Q: The target is the 3-hydroxyacyl-[acyl-carrier-protein] dehydratase FabZ from Enhygromyxa salina.

Target sequence: MNLLAAPLERSGIEVLLPHRSPILLVDRVTAFHGPPRSELRASFRVAADHPILAGHFPGRPIWPGVLTIEGLAQTANLLGVLLPLIGEDGALTVDLAAAREPEAVAHRGLLASVEVKLLHVVEPGDLLEYAARLVGGRGPVHRVEVSAAVGRRVVARGSIAVAVES

Starting minibinder: GPEETIKTLEKRAEESGDPLVLLAVKNLKKRWEKTGDEEEFENRVANFLLLFGNRQAIAAQAAAR

Modelled complex:
Amino acid sequence: MNLLAAPLERSGIEVLLPHRSPILLVDRVTAFHGPPRSELRASFRVAADHPILAGHFPGRPIWPGVLTIEGLAQTANLLGVLLPLIGEDGALTVDLAAAREPEAVAHRGLLASVEVKLLHVVEPGDLLEYAARLVGGRGPVHRVEVSAAVGRRVVARGSIAVAVES
Amino acid sequence: GPEETIKTLEKRAEESGDPLVLLAVKNLKKRWEKTGDEEEFENRVANFLLLFGNRQAIAAQAAAR
């Protein structure tokens, strides 16, 4: 069962991720499923006039594969941070607007490893659809299977392991 | 053990005052009490720490403004 009553837009995503424009590479979270499925779906439109495309590459604009990988990492992160917000009744009833402006001064550390194969070129104007599924792990590391597609074509697939300081 | 870990996470959540972090530790504690599943508990601690880290990074950005 999808736990989202409505998709999360950028304003809701920014409550959960510290990334901001231009490195925030997820526009919308479209579905979230709790355990045992533990899966999140998100999307990002590669704007045809995105400034990176002028430089990558002149005369042949294509979305850099490393930015597809970054979007997948952000999608995996969102899955990981939404899971602890599911209540004991299995519902996600958190008020993200009420939590928008936290106050603290502490640092965080995040370690990640990435094994993602880039399968097809992503073109200007493409809608990247991301999927992330928690597949398990031991202790402070969890592994997330990830994929990105444009329409029916899988353009990237792999896994991301996330470790955080205790 | 898990009970000591929960106490530590509760203290960090309370010090933060962050409603999302407080909810997350409440959920973690209730799930541990219901299941006693150590592997699940370790996974939930990892997810809690990711959330906590993200929320602290957001707060640090706001403080820098």

A: The structures and binding outcomes here are all predictions, with no measurements behind them.

Q: Are the binder swaps A to I at position 24 and L to F at position 50 tolerated without loss of affinity?

A: No, predicted affinity falls sharply. In the parent sequence, A24 on helix 2 rests against target P84, and L50 on helix 3 sits among target N77, G80, V81 and L110. The variant has no reliable pose, so crowding by either larger side chain is only an inference.

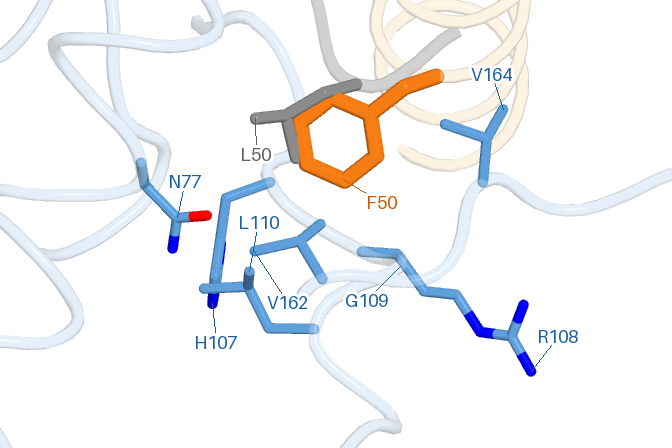
L to F at position 50, with the old side chain gray, the new one orange and target residues including N77, L110 and V162 blue. Here and below, any dashes link polar atoms that lie close in one sampled model; the text goes by what most predictions agree on, which may be fewer bonds.

Q: Do L to Y at position 20 and A to D at position 57 compromise binding?

A: Yes, severely, in the prediction. Binder L20 normally meets target V94, L96 and A99, and binder A57 meets target P18. No clear binding mode emerges; these nonpolar spots may suit a bulky phenol or a charge poorly.

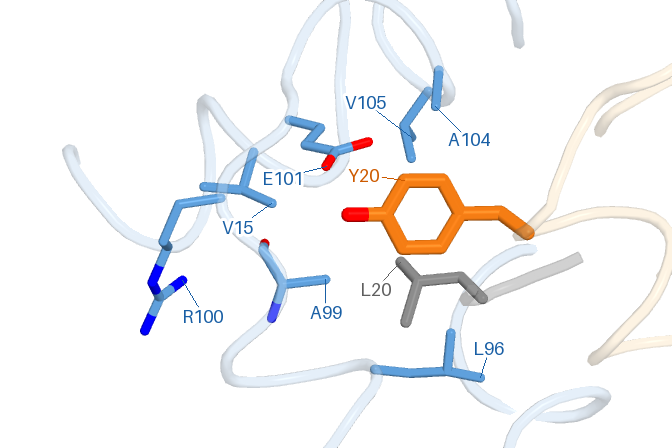
L to Y at position 20, near target L96, A99 and V105.

Q: How does L to F at position 51 with N to H at position 54 stack up against the parent sequence?

A: Far behind on predicted binding, with no dependable pose. Binder L51 had covered target V81, P84 and L85, while binder N54 hydrogen-bonded to target N77 and the L16 backbone. Rings could spoil either the packing or the bond geometry.

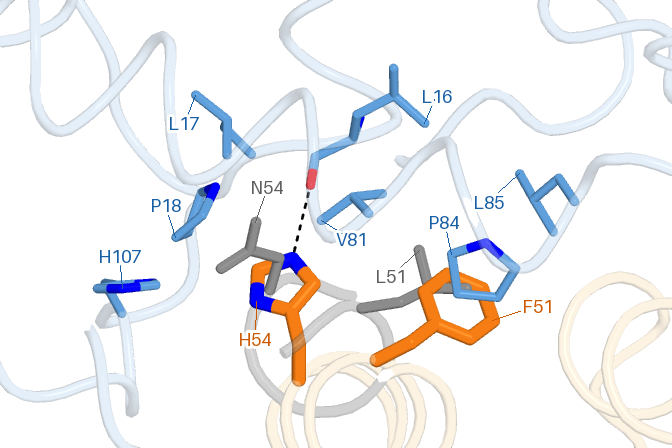
L to F at position 51 and N to H at position 54, near target L16, P18, V81 and L85.

Q: With A to L at position 24 and Q to M at position 61, should we expect improvement?

A: No, expect a steep decline. The variant cannot be placed confidently. Leucine may be too large where alanine met target P84, and methionine cannot make glutamine's hydrogen bond to the target P18 backbone.

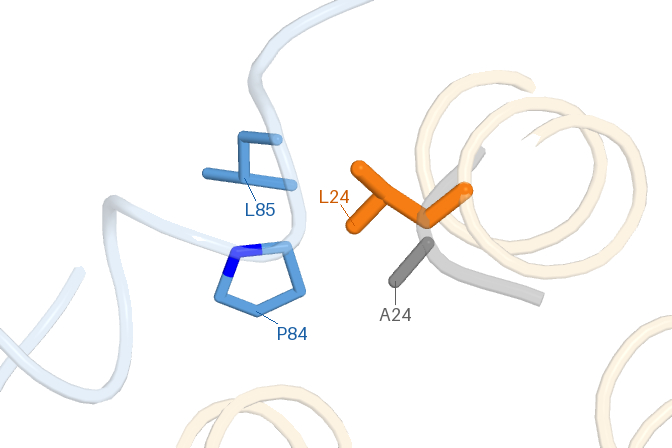
A to L at position 24, overlaid on the parent sequence's pose beside target P84 and L85.

Q: Do L to V at position 50 and I to P at position 58 favour binding or disfavour it?

A: They strongly disfavour predicted binding and leave the pose uncertain. Valine may fall short of leucine's site around target V81 and L110. Proline could distort helix 3 where isoleucine lay against target V15, L17, P18 and P102.

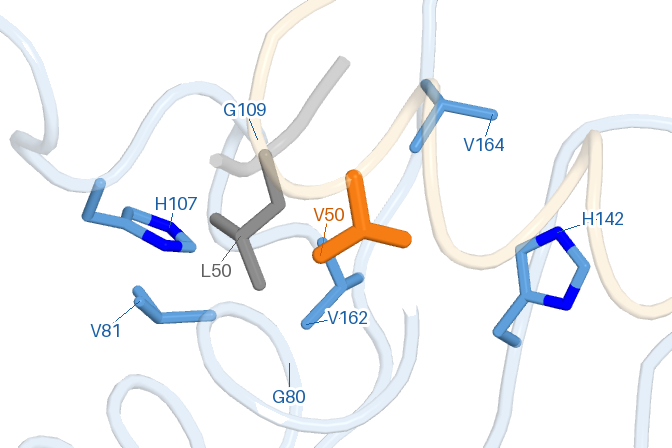
L to V at position 50, near target G80, V81 and V162.

Q: Do S to Y at position 16 and P to M at position 19 leave binding intact?

A: No, they impair predicted binding. Serine only grazes target E103, whereas tyrosine hydrogen-bonds to its backbone and touches target V105. Methionine keeps proline's contact with target A99 and adds A98. These gains do not explain the decline.

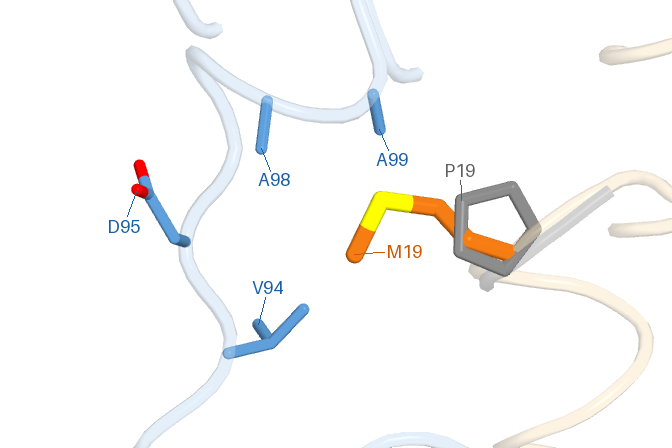
P to M at position 19, near target A98 and A99.

Q: Are A to I at position 46 and Q to M at position 61 tolerated?

A: Yes, and predicted affinity improves greatly, so both enter the parent sequence. Where alanine touched target P140, binder I46 reaches target H142 and V162, plausibly filling nonpolar space over the strands. Binder M61 gives up the hydrogen bond to target P18 but lies against both P18 and R20. Binder L49 and F52 also gain contacts with target L110 and H107, respectively. Neither swap can take sole credit.

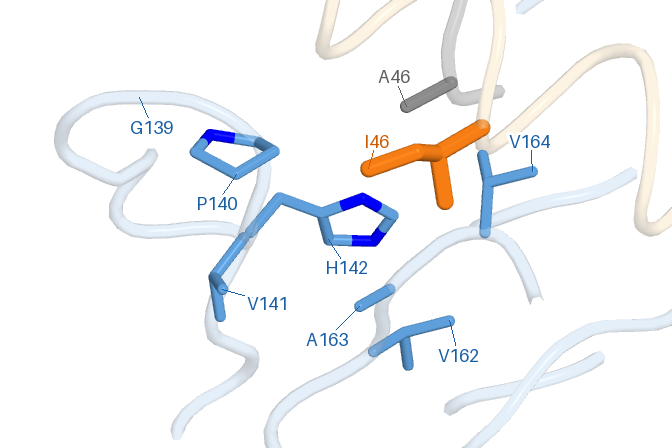
A to I at position 46, near target P140, H142 and V162.

Q: Do A to D at position 24 and E to D at position 42 compromise binding?

A: Yes, predicted binding suffers badly, and no trustworthy pose remains. Binder E42 only brushed target G139 and P140, so the likelier problem is a carboxylate replacing alanine against target P84.

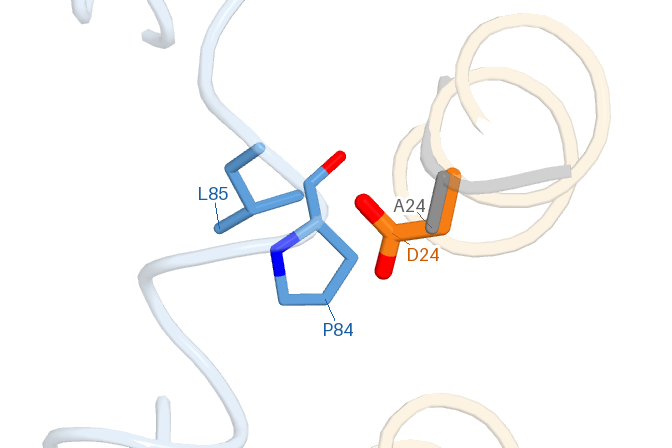
A to D at position 24, overlaid on the parent sequence's pose beside target P84 and L85.

Q: How does S to Y at position 16 with A to F at position 24 compare?

A: It is predicted to fall far behind, with its placement unresolved. Binder S16 bonds to target E103 backbone to backbone, which tyrosine could in principle preserve. Phenylalanine seems harder to accommodate in alanine's spot against target P84.

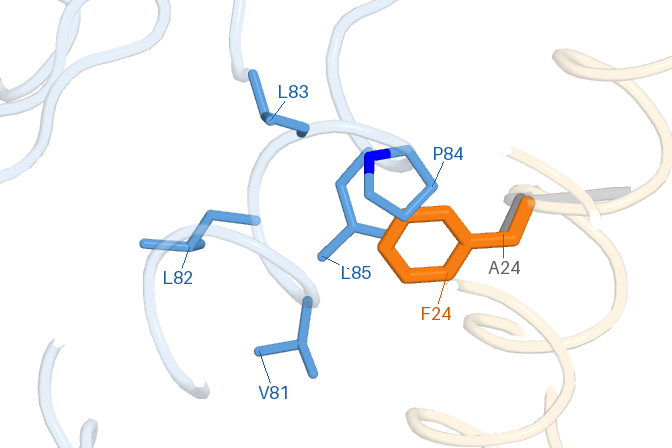
A to F at position 24, overlaid on the parent sequence's pose near target V81, P84 and L85.

Q: Should we expect a gain from E to L at position 15 and R to Y at position 55?

A: No, expect a large loss. Binder E15 only skims target E103 and V105, but binder R55 hydrogen-bonds to the backbones of target V15 and R100. Tyrosine probably cannot bridge them, though there is no reliable pose to confirm that.

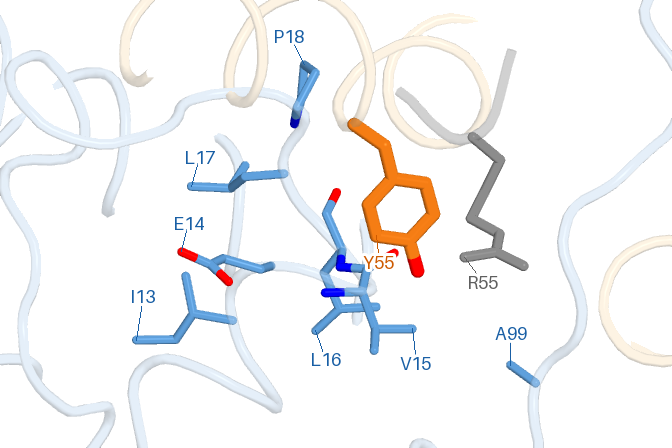
R to Y at position 55, overlaid on the parent sequence's pose near target V15, P18 and A99.

Q: Do K to E at position 26 and I to A at position 46 favour binding?

A: They are predicted to disfavour it heavily. Binder position 26 has no lasting target contact either way. Alanine scarcely reaches target H142 and loses V162, and the contacts with target L110 from binder L49 and target H107 from binder F52 vanish. That points to the missing isoleucine, though the charge reversal may contribute.

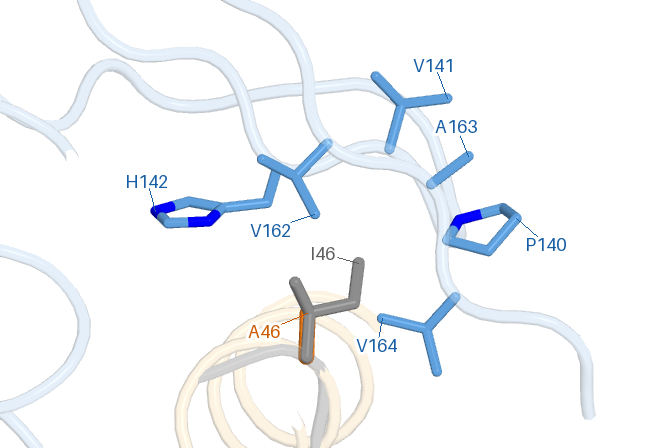
I to A at position 46, near target H142, V162 and V164.

Q: Do N to S at position 47 and L to M at position 50 leave binding intact?

A: Yes, and predicted binding improves, so both join the parent sequence. Serine lets go of target G80 but keeps the contact with P84 and hydrogen bond to H142. Methionine trades target V81 for V162. Elsewhere, binder D37 and E39 gain salt bridges to target R138. A smaller residue beside a flexible one may let helix 3 settle better.

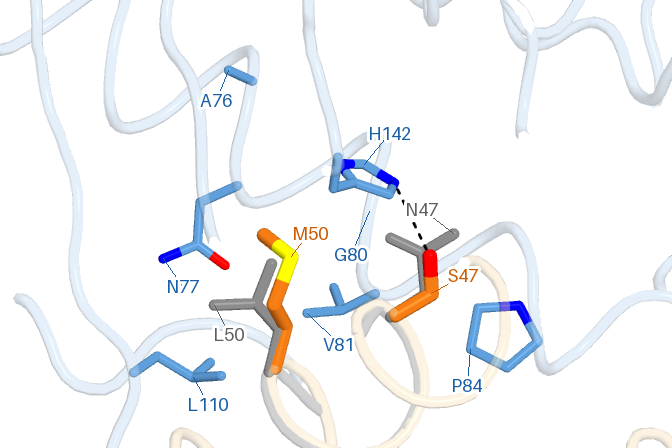
N to S at position 47 and L to M at position 50, near target N77, P84, L110 and H142.

Q: Are E to Q at position 42 and S to N at position 47 tolerated without loss?

A: No, computed affinity drops. Glutamine keeps target G139 but loses P140, while asparagine regains target G80. Binder N43 loses hydrogen bonds to the target R138 and G139 backbones, and binder M50 leaves target V162, suggesting a shift in how the helix sits.

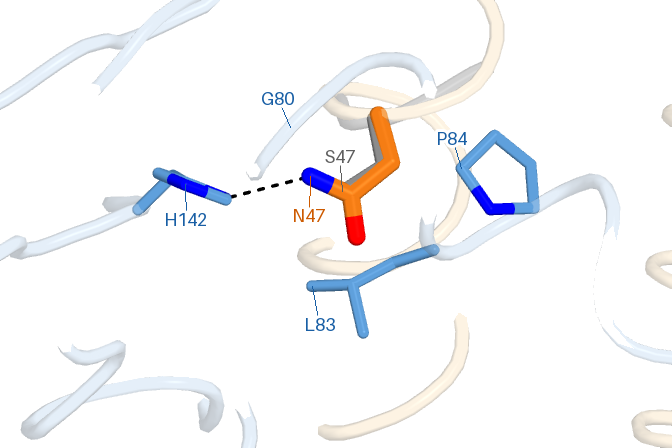
S to N at position 47, near target G80, P84 and H142.

Q: Do N to R at position 27 and S to N at position 47 compromise binding?

A: Yes, the predicted loss is large, with no convincing pose. Binder N27 had hydrogen-bonded to the backbones of target P84 and I86, a spacing arginine may overshoot. Replacing serine beside target P84 and H142 could add to the cost.

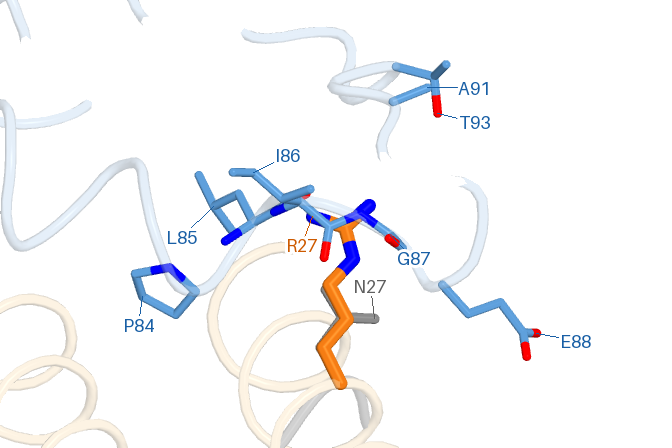
N to R at position 27, overlaid on the parent sequence's pose near target P84, I86 and E88.

Q: How does E to A at position 15 with I to A at position 46 stack up?

A: Far behind on modelled binding. Binder position 15 stays marginal near target V105. Isoleucine spans target P140, V141, H142 and V162, whereas alanine keeps only H142, and binder N43 loses bonds to the target backbone. Again, bulk at position 46 appears to support its neighbours.

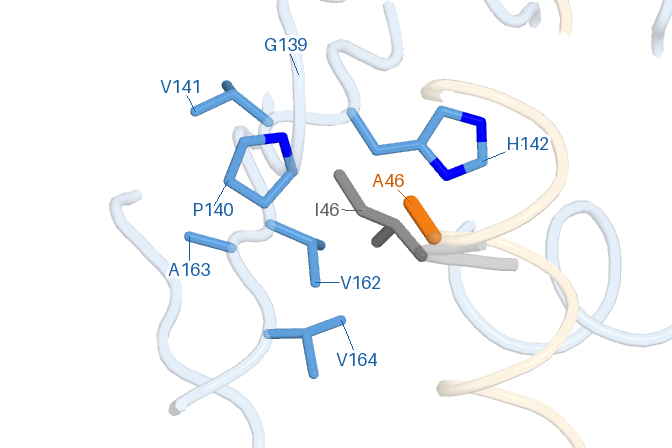
I to A at position 46, near target P140, V141, H142 and V162.

Q: With L to E at position 23 and N to R at position 43, should the binder improve?

A: No, expect a major decline. Glutamate hydrogen-bonds to target T93 and keeps V94, but loses leucine's contact with L85. Asparagine's bonds to the target R138, G139 and V141 backbones give way to an arginine bond to the G137 backbone, and binder D37 loses its salt bridge. The new bonds apparently cannot compensate.

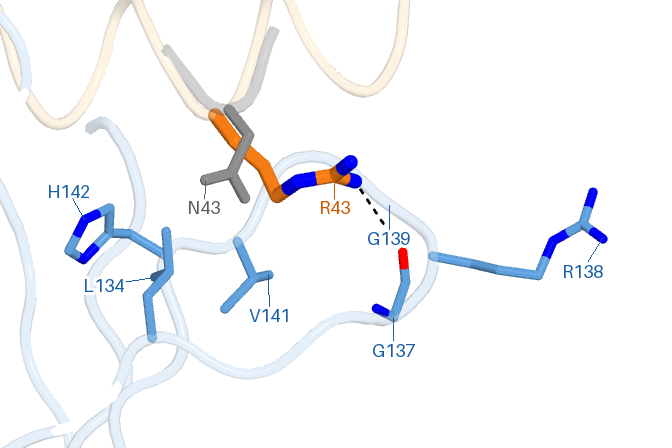
N to R at position 43, near target G137, R138, G139 and V141.

Q: Do R to K at position 12 and E to D at position 39 favour binding or disfavour it?

A: Neither, the prediction suggests, and the parent sequence stays. Lysine retains target V105 and adds a hydrogen bond to the A106 backbone. Aspartate preserves the salt bridge to target R138 and the backbone bond with G139. Conserving charge and contacts plausibly explains the tie.

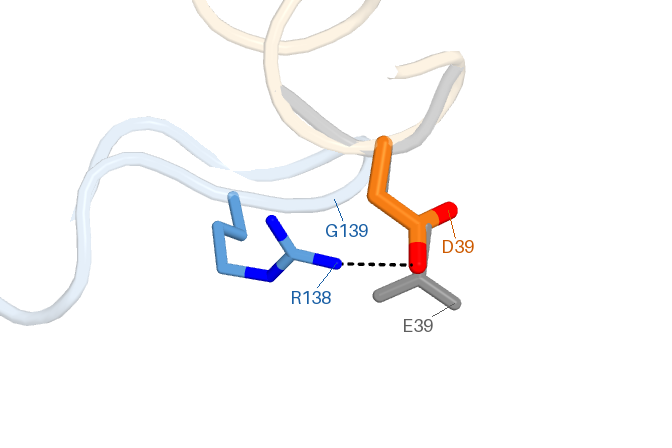
E to D at position 39, beside target R138 and G139.

Q: Which design is best overall?

A: The one carrying I46, S47, M50 and M61, which has a confident modelled interface and is predicted to bind far better than the start: GPEETIKTLEKRAEESGDPLVLLAVKNLKKRWEKTGDEEEFENRVISFLMLFGNRQAIAAMAAAR

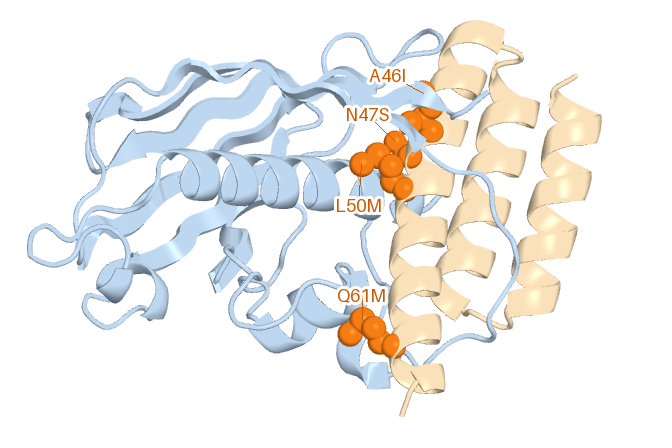
The final complex, with the target pale blue, the binder pale orange and side chains that differ from the start as orange spheres.

Q: What does this target want from a binder?

A: The predictions favour nonpolar reach along helix 3: binder I46 over target H142 and V162, flexible M50 toward target L110 and V162, and M61 against target P18 and R20. Small, polar S47 fits alongside. Binder leucines 20, 23 and 51 cover the target's nonpolar patch around V81, L85 and V94.

Around that core, they favour binder N27, N43, N54 and R55 bonding to the target backbone, and acidic residues at binder positions 37 and 39 facing target R138.

They argue against enlarging or charging binder A24, shrinking I46, putting proline in helix 3, or crowding the interface with new aromatic rings. Because the swaps come in pairs, each single-position preference remains an inference.